# Designing a minibinder for an acyl-CoA thioesterase

How can a small helical protein cover a patch where oily side chains lie among polar groups and exposed backbone? Nonpolar surface needs a close fit, while polar groups that lose their water need new partners. This is the problem posed by a site on the acyl-CoA thioesterase from Candidatus Manganitrophaceae. All structures and outcomes described here are computed predictions, not laboratory measurements.

Target sequence: MSTHLKTILKIKEIPNKKIGNKFIFRRRVYLSDTNAQGNVYFAKYFEWQGDAREEFFRTAVPIHESFFSAGYRLLTVEASLEYKGEAKLYDEVEITITVGWIRRASAELKFIFSNAETGSTIAVGKQIIASAEKDGKPVAAPQAVRDLLLPYCESPKNP

Starting binder, 78 residues: SMSIPELLAEAKKLLAKAKKTAEKNGNQIALFRLKLLEVVIEMKERPADSPAKRAAIKKDLREIIAILKRFAKGETDN

Structure prediction before any mutation:
């Protein structure tokens, strides 16, 4: 039996890092995340976007093995952040992911960074991701992937 | 033996039956697994450009069909 089929059959729980339409990822600020001013270094938030997205696709939408074995690639077309506040040493940062829109070969992931204790917004961001062939040409993602993303859509419109 | 289009048609037929069984039984874990198997089946619809690739697709589809038959009967443990 192929590895990805074994992985699917071993799933014993539905992932539950979800509140409403939001996937939740949390992390603590440590010394290596901060700059000389004592707040989180601006570039760290992009790394955290990547970590949150990785966990989202590891748990809620676990398609990576099937994608890569079928010759699909997941490309990041755009990543952006707008900084609203600061995070400091030992703060717990909550990062939420929602899906803004879905197209045949691309989707928008939206990110909100907040202080987990106070609820204050620290940053907002987005990524545009695309499914592509190995050579980078766009290719439509399987329709069933849309069904896995729909619970996280900000506007649950029928496709 | 069955062709790739015939294996795909059989897999999709069994997927629908397995989803119905899982829904009737309220088995949410089975439904999640079946959604993931649906992604895998749909990826096997891509063109195959070599005899080796076509053989691998047939092998995977036969394995998927065997799994889906068990789900359709309400068997969820492997």
């Amino acid at each position: 039996m192929s590895t990805h089929l074994k992985t699917i059959l071993k799933i014993k729980e539905i992932p539950n890092k979800k509140i409403g339409n939001k996937f939740i990822f949390r992390r603590r600020v440590y010394l290596s995340d901060t700059n000389a001013q004592g707040n989180v270094y601006f570039a760290k938030y992009f790394e955290w976007q990547g970590d949150a997205r990785e966990e989202f696709f590891r748990t809620a939408v676990p398609i990576h093995e099937s994608f890569f074995s079928a010759g699909y690639r997941l490309l990041t077309v755009e990543a952006s952040l707008e900084y609203k506040g600061e995070a400091k040493l030992y703060d717990e940062v909550e990062i939420t992911i929602t899906v803004g829109w879905i197209r045949r070969a691309s989707a928008e992931l939206k990110f909100i960074f907040s202080n987990a204790e106070t609820g204050s917004t620290i940053a907002v961001g987005k990524q545009i991701i695309a499914s592509a062939e190995k050579d980078g040409k766009p290719v439509a993602a399987p329709q069933a992937v849309r069904d896995l993303l729909l619970p996280y859509c900000e506007s649950p419109k029928n496709p | 033996s069955m062709s790739i289009p015939e294996l795909l048609a059989e897999a999709k037929k069994l997927l629908a039956k397995a989803k119905k069984t899982a829904e009737k039984n309220g088995n949410q874990i089975a439904l999640f697994r079946l959604k993931l198997l649906e992604v895998v089946i749909e990826m096997k619809e891509r063109p195959a450009d070599s005899p080796a690739k076509r053989a691998a697709i047939k092998k995977d589809l036969r394995e998927i069909i065997a799994i889906l038959k068990r789900f359709a009967k309400g068997e969820t443990d492997n």

The binder meets the target mainly through its second and third helices. Each mutant is compared with the baseline, the best design so far.

1. Is changing aspartate 60 to lysine, in the third helix, likely to make the binder stickier toward the target? No, likely far less sticky. Asp60 only grazes the target's Ser2, His4 and Leu5, and the mutant cannot be placed reliably on the target. The longer, oppositely charged side chain may be responsible, but there are no dependable new contacts to inspect.

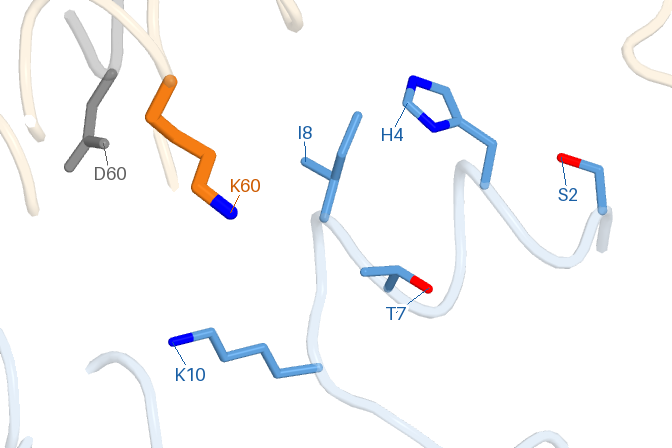
Aspartate 60 to lysine, with the old side chain gray, the new one orange, and target residues including Ser2, His4 and Ile8 blue. Here and below, any dashes link polar atoms that lie close in one sampled model; the description keeps to bonds found in a majority of the models.

2. Is binding better after changing the binder's phenylalanine 32 to leucine, or not? It is predicted to be worse. From the second helix, Phe32 rests against the target's Ile11, Pro15 and Pro62, whereas leucine only skims Ile11, Glu13 and Pro15. Leucine is still hydrophobic, but probably too small to span this patch.

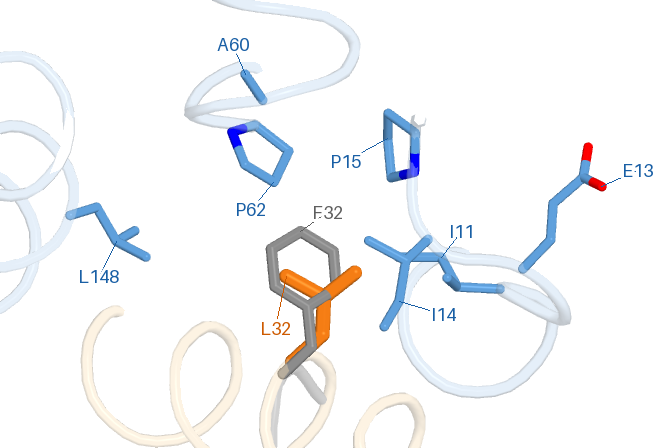
Phenylalanine 32 to leucine, near target Ile11, Glu13, Pro15 and Pro62.

3. Does changing the binder's aspartate 60 to asparagine weaken binding? No, predicted binding looks essentially unaffected, and the baseline stays. The amide remains at the fringe of target Ser2 and Leu5, much like the acid. A side chain this short apparently gains little from its charge.

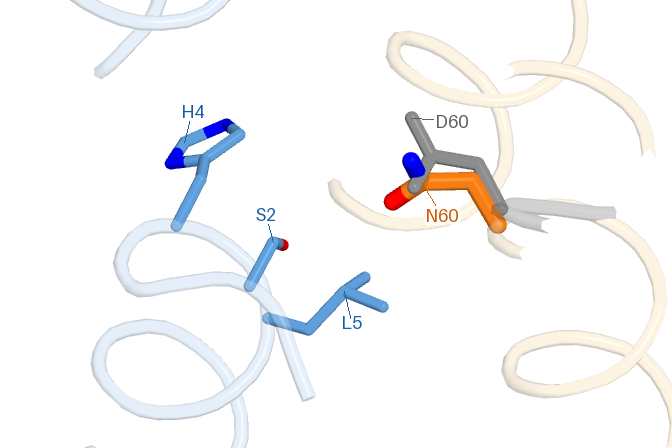
Aspartate 60 to asparagine, beside target Ser2, His4 and Leu5.

4. If you tried aspartate 60 to glutamate in the binder, what outcome would you anticipate? An improvement in binding is predicted. Where aspartate makes only glancing contact, glutamate forms a hydrogen bond to target His4. Its extra methylene group seems to bring the carboxylate within reach. This mutant becomes the baseline, carrying Glu60 forward.

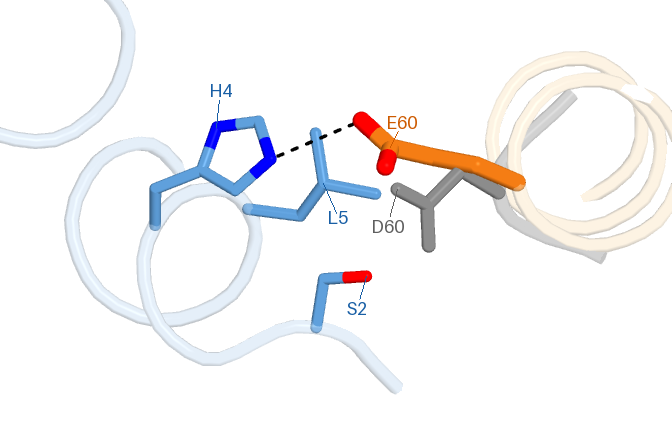
Aspartate 60 to glutamate, beside target Ser2, His4 and Leu5.

5. What verdict would you give glutamate 42 to tyrosine, in the binder's second helix? Unfavourable; computed binding goes down. Glu42 lies against target Pro142 and Gln143 and hydrogen-bonds to the backbone of Gln143 and Ala144. Tyrosine retains only the Pro142 contact. Backbone NH groups at the start of a helix, as here, generally suit a carboxylate, and losing that pairing probably explains the decline.

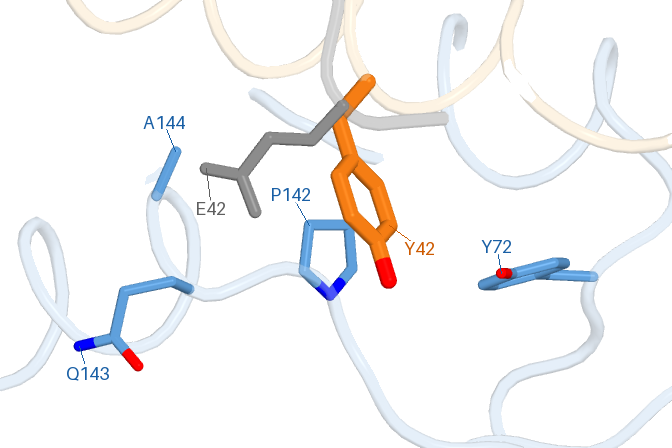
Glutamate 42 to tyrosine, with target Tyr72, Pro142, Gln143 and Ala144.

6. Is changing its glutamate 60 to tyrosine likely to make the binder stickier? No, likely much less sticky. Tyrosine hydrogen-bonds to target Ser2 and leans on Ser2 and Leu5, but gives up the bond to His4. Binder Glu63 also loses a hydrogen bond to target Ser2, suggesting that the ring disturbs the surrounding polar contacts.

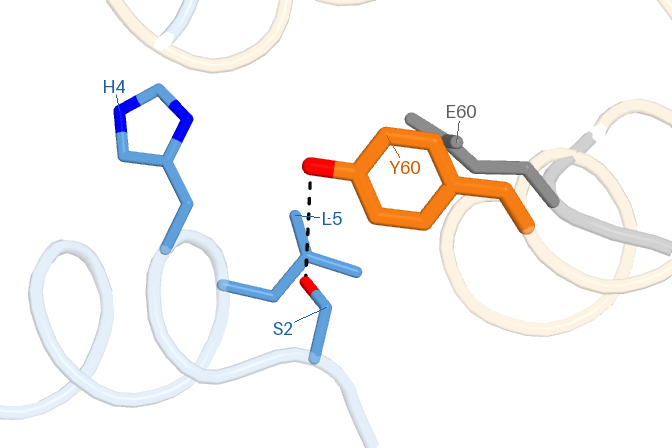
Glutamate 60 to tyrosine, beside target Ser2, His4 and Leu5.

7. Is binding better after changing glutamine 28 to tryptophan in the binder's second helix? No, it is modelled as worse. Both side chains merely brush target Ile14, so the large ring adds no firm contact. Elsewhere, binder Lys35 parts from target Leu148, among other losses, but the local contacts do not explain the result.

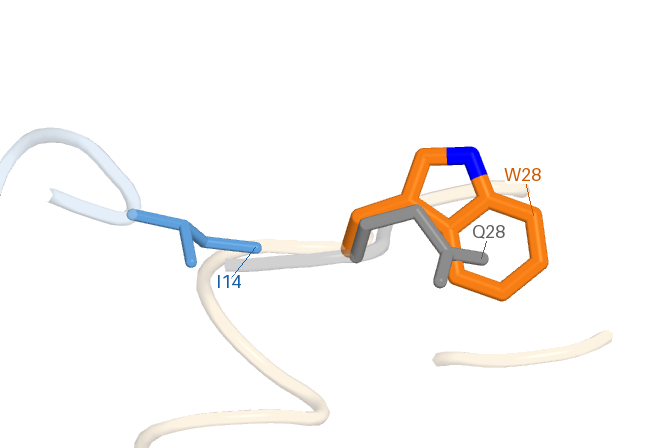
Glutamine 28 to tryptophan, next to target Ile14.

8. Does changing the binder's glutamate 60 to glutamine weaken binding? Yes, it is predicted to. The hydrogen bond to target His4 disappears, and glutamine finds no lasting partner. Because the two side chains are nearly the same size, reach alone seems insufficient: the carboxylate appears to matter too.

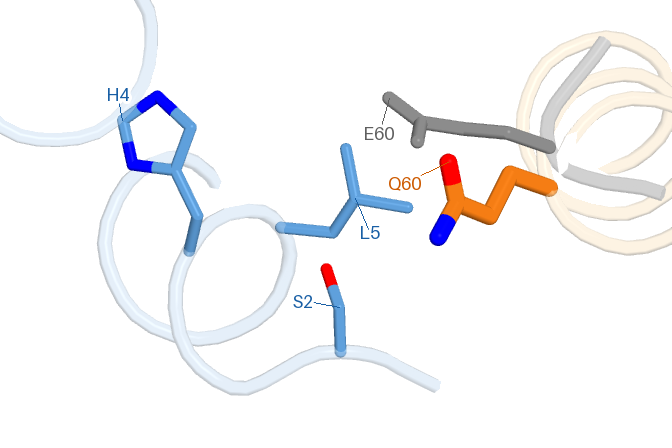
Glutamate 60 to glutamine, beside target Ser2, His4 and Leu5.

9. If you tried arginine 33 to lysine in the binder's second helix, what would you anticipate? The prediction is improved binding. Arg33 lies along target Ile8 and Leu9 and hydrogen-bonds to the backbone of Leu9 and Ile11, but its positive charge sits near target Lys12. Lysine keeps those bonds, extends the packing to Ile11 and avoids the close approach of like charges, plausibly easing repulsion. Binder Glu60 also gains a hydrogen bond to target Ser2. Lys33 joins Glu60 in the baseline.

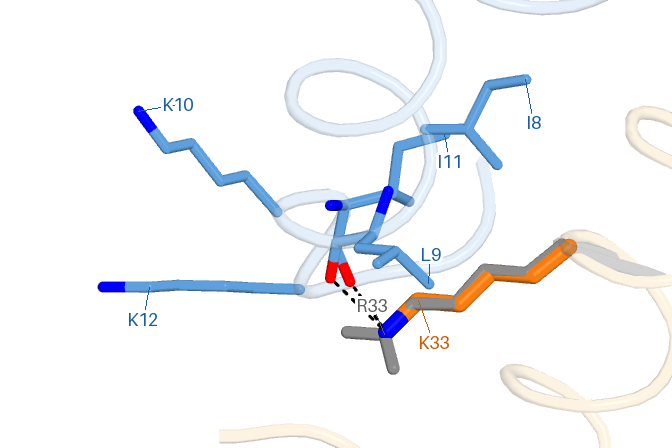
Arginine 33 to lysine, along the target segment from Ile8 to Lys12.

10. What verdict would you give glutamate 60 to threonine in the binder? Unfavourable; predicted binding falls. Glu60 now hydrogen-bonds to target Ser2 and His4 and rests on Leu5, while threonine manages only a faint touch on Leu5. It is probably too short to reach either polar partner.

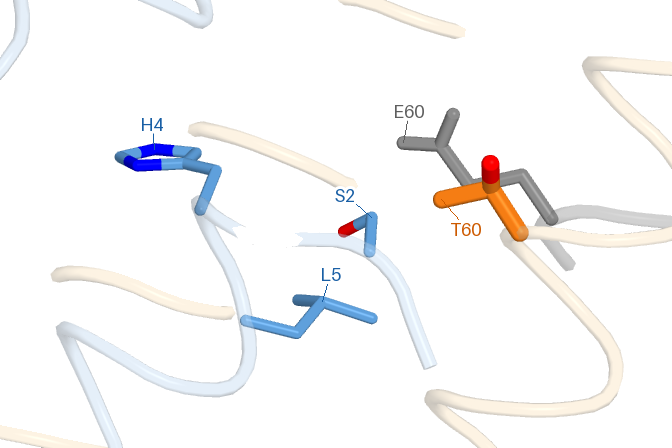
Glutamate 60 to threonine, beside target Ser2, His4 and Leu5.

11. Is changing its phenylalanine 32 to glutamine likely to make the binder stickier? No, likely far less sticky. In this baseline the ring nestles among target Ile11, Pro15, Ala60, Pro62 and Leu148, whereas glutamine hardly reaches Ile14 and Ala60. Together with the leucine mutant, this suggests that the patch needs both bulk and a nonpolar surface.

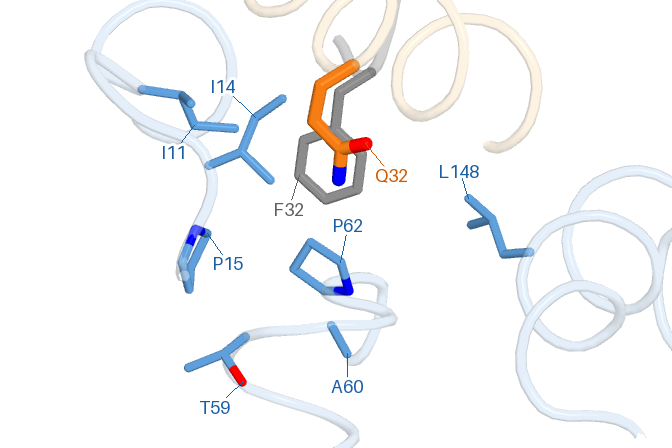
Phenylalanine 32 to glutamine, among target Ile11, Ile14, Pro15, Ala60, Pro62 and Leu148.

12. Is binding better after changing the binder's lysine 33 to leucine, or not? It is computed to be much worse. Leucine preserves contact with target Ile8 and Ile11, but its side chain cannot donate hydrogen bonds to the backbone of Leu9 and Ile11. Lysine and arginine both can, so a donor at the tip appears important.

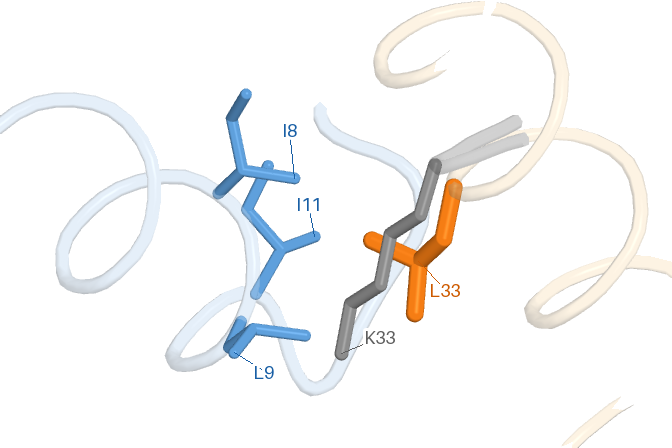
Lysine 33 to leucine, with target Ile8, Leu9 and Ile11.

13. Does changing the binder's glutamine 28 to leucine weaken binding? Yes, the predicted loss is large. In the current baseline Gln28 sits against target Ile14, which leucine only grazes. Offering one hydrophobic side chain to another does not guarantee a fit, although this small contact change hardly accounts for so large a drop.

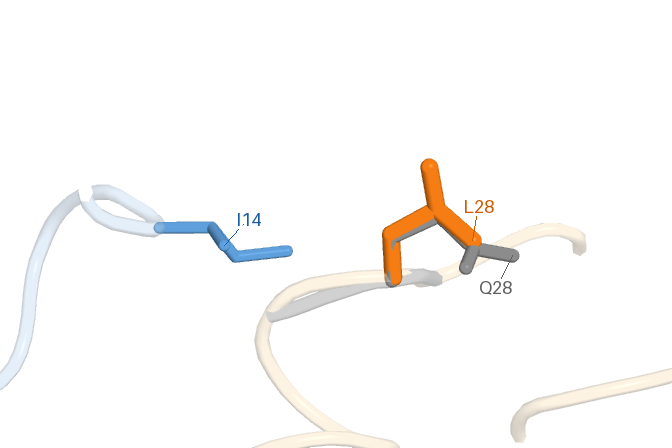
Glutamine 28 to leucine, next to target Ile14.

14. If you tried glutamine 28 to phenylalanine in the binder, what would you anticipate? A steep decline in predicted binding. Contact with target Ile14 loosens, and binder Glu60 loses its hydrogen bond to target Ser2. A new salt bridge from binder Arg46 to target Glu133 evidently does not compensate. Why the penalty is so large remains unclear.

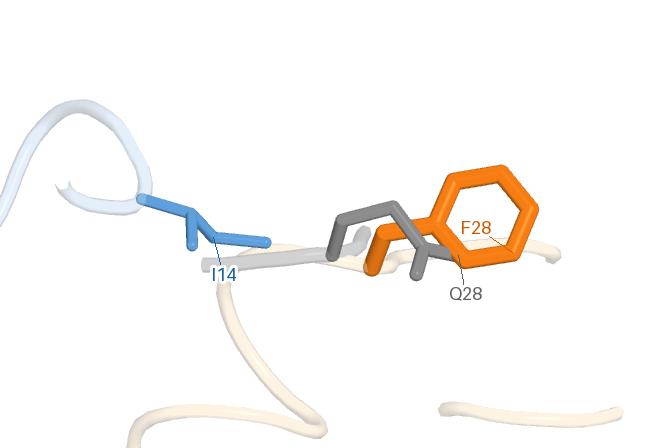
Glutamine 28 to phenylalanine, next to target Ile14.

15. What verdict would you give glutamate 63 to phenylalanine, in the binder's third helix? Very unfavourable; modelled binding drops sharply. Glu63 touches target Met1 and hydrogen-bonds to both the backbone and side chain of Ser2. Phenylalanine contacts Met1, Leu5 and Leu9 but forfeits those bonds. The extra nonpolar contact seems a poor exchange for them.

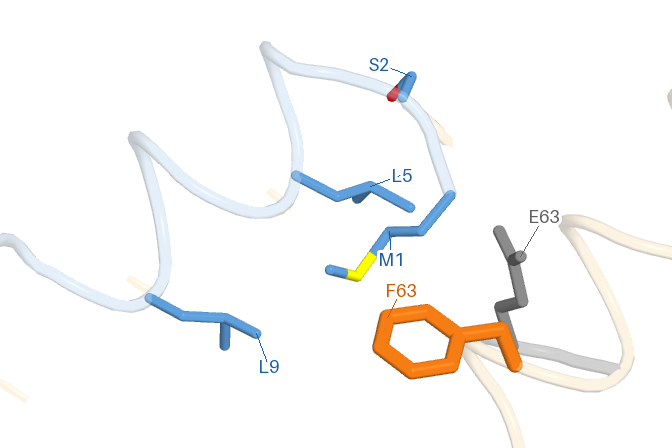
Glutamate 63 to phenylalanine, with target Met1, Ser2, Leu5 and Leu9.

16. Is changing leucine 37 to isoleucine, in the second helix, likely to make the binder stickier? No, likely less sticky. Both isomers meet target Ile8, so that contact offers no explanation. Branching nearer the backbone may nudge the helix, which would fit losses elsewhere, including the contact between binder Val39 and target Pro142.

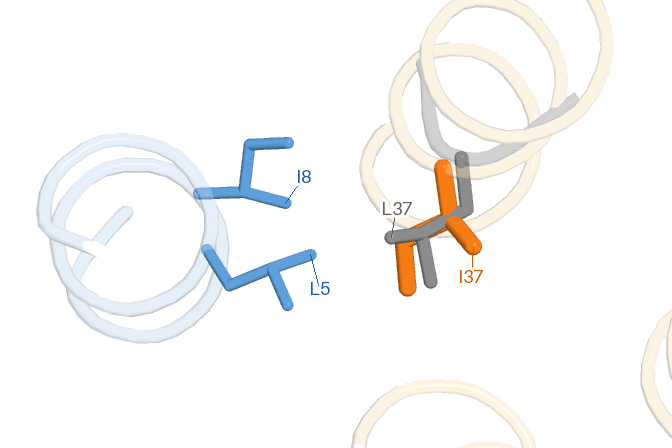
Leucine 37 to isoleucine, near target Leu5 and Ile8.

17. Is binding better after changing leucine 36 to alanine in the binder's second helix? No, it is expected to be far worse. Leu36 bridges target Ile8, Pro62 and Leu148, which come from widely separated parts of the chain. Alanine reaches only Ile8, probably leaving a gap in the hydrophobic centre of the interface.

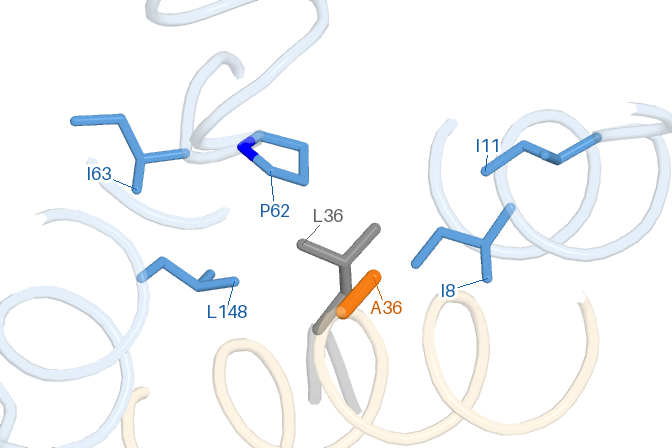
Leucine 36 to alanine, among target Ile8, Ile11, Pro62, Ile63 and Leu148.

18. Does changing lysine 35 to tryptophan in the binder's second helix weaken binding? Yes, greatly, according to the prediction. Lys35 lies against target Leu148, while the mutant yields no trustworthy bound arrangement. A rigid ring may not fit where a flexible chain does, but there are no reliable contacts to confirm this.

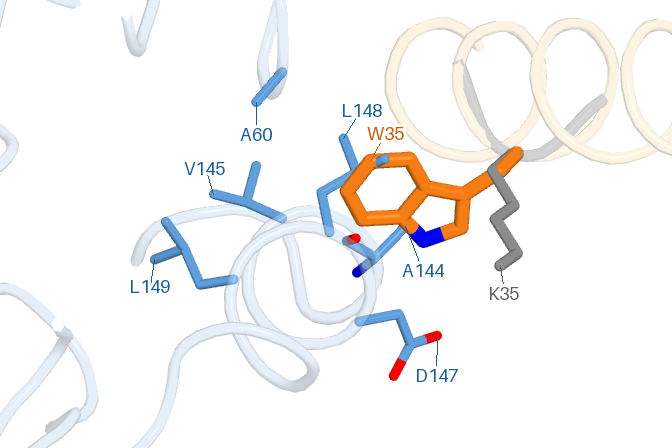
Lysine 35 to tryptophan, overlaid on the baseline's pose near target Ala144, Asp147 and Leu148.

The best design overall carries two substitutions, aspartate 60 to glutamate and arginine 33 to lysine, and is predicted to bind far better than the starting design, with a confidently modelled interface.

Final binder sequence: SMSIPELLAEAKKLLAKAKKTAEKNGNQIALFKLKLLEVVIEMKERPADSPAKRAAIKKELREIIAILKRFAKGETDN

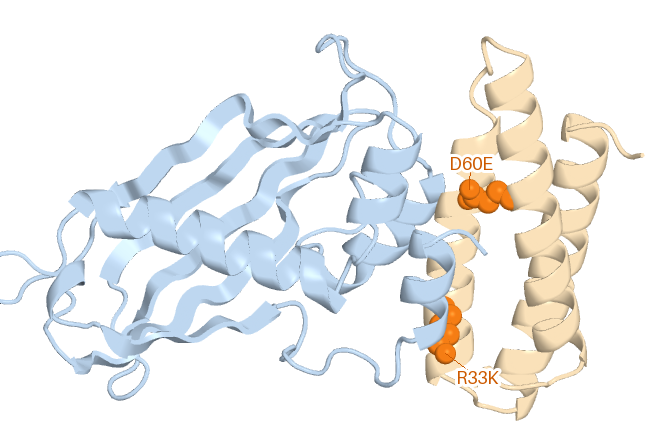
The final complex, with the target pale blue, the binder pale orange, and the substituted binder side chains Lys33 and Glu60 as orange spheres.

What does this target want from a binder? The predictions favour a hydrophobic centre on the binder's second helix: an aromatic ring at position 32, a leucine at 36 spanning target Ile8, Pro62 and Leu148, and leucine over isoleucine at 37. Binder Val39 and Met43 extend this surface, though no substitution tests them.

Around that centre, the predictions favour polar side chains with the reach to make specific hydrogen bonds. Binder Lys33 serves the target backbone at Leu9 and Ile11 without crowding the charge of Lys12. Glutamates suit binder positions 42, facing the backbone of target Gln143 and Ala144; 60, facing target Ser2 and His4; and 63, also facing Ser2. At the edges, binder Gln28 and Lys35 fare better than the hydrophobic replacements tried. The changes to avoid, on these predictions, are shrinking the central hydrophobic residues, shortening Glu60 or altering its charge, and trading hydrogen-bonding side chains for oily or aromatic ones.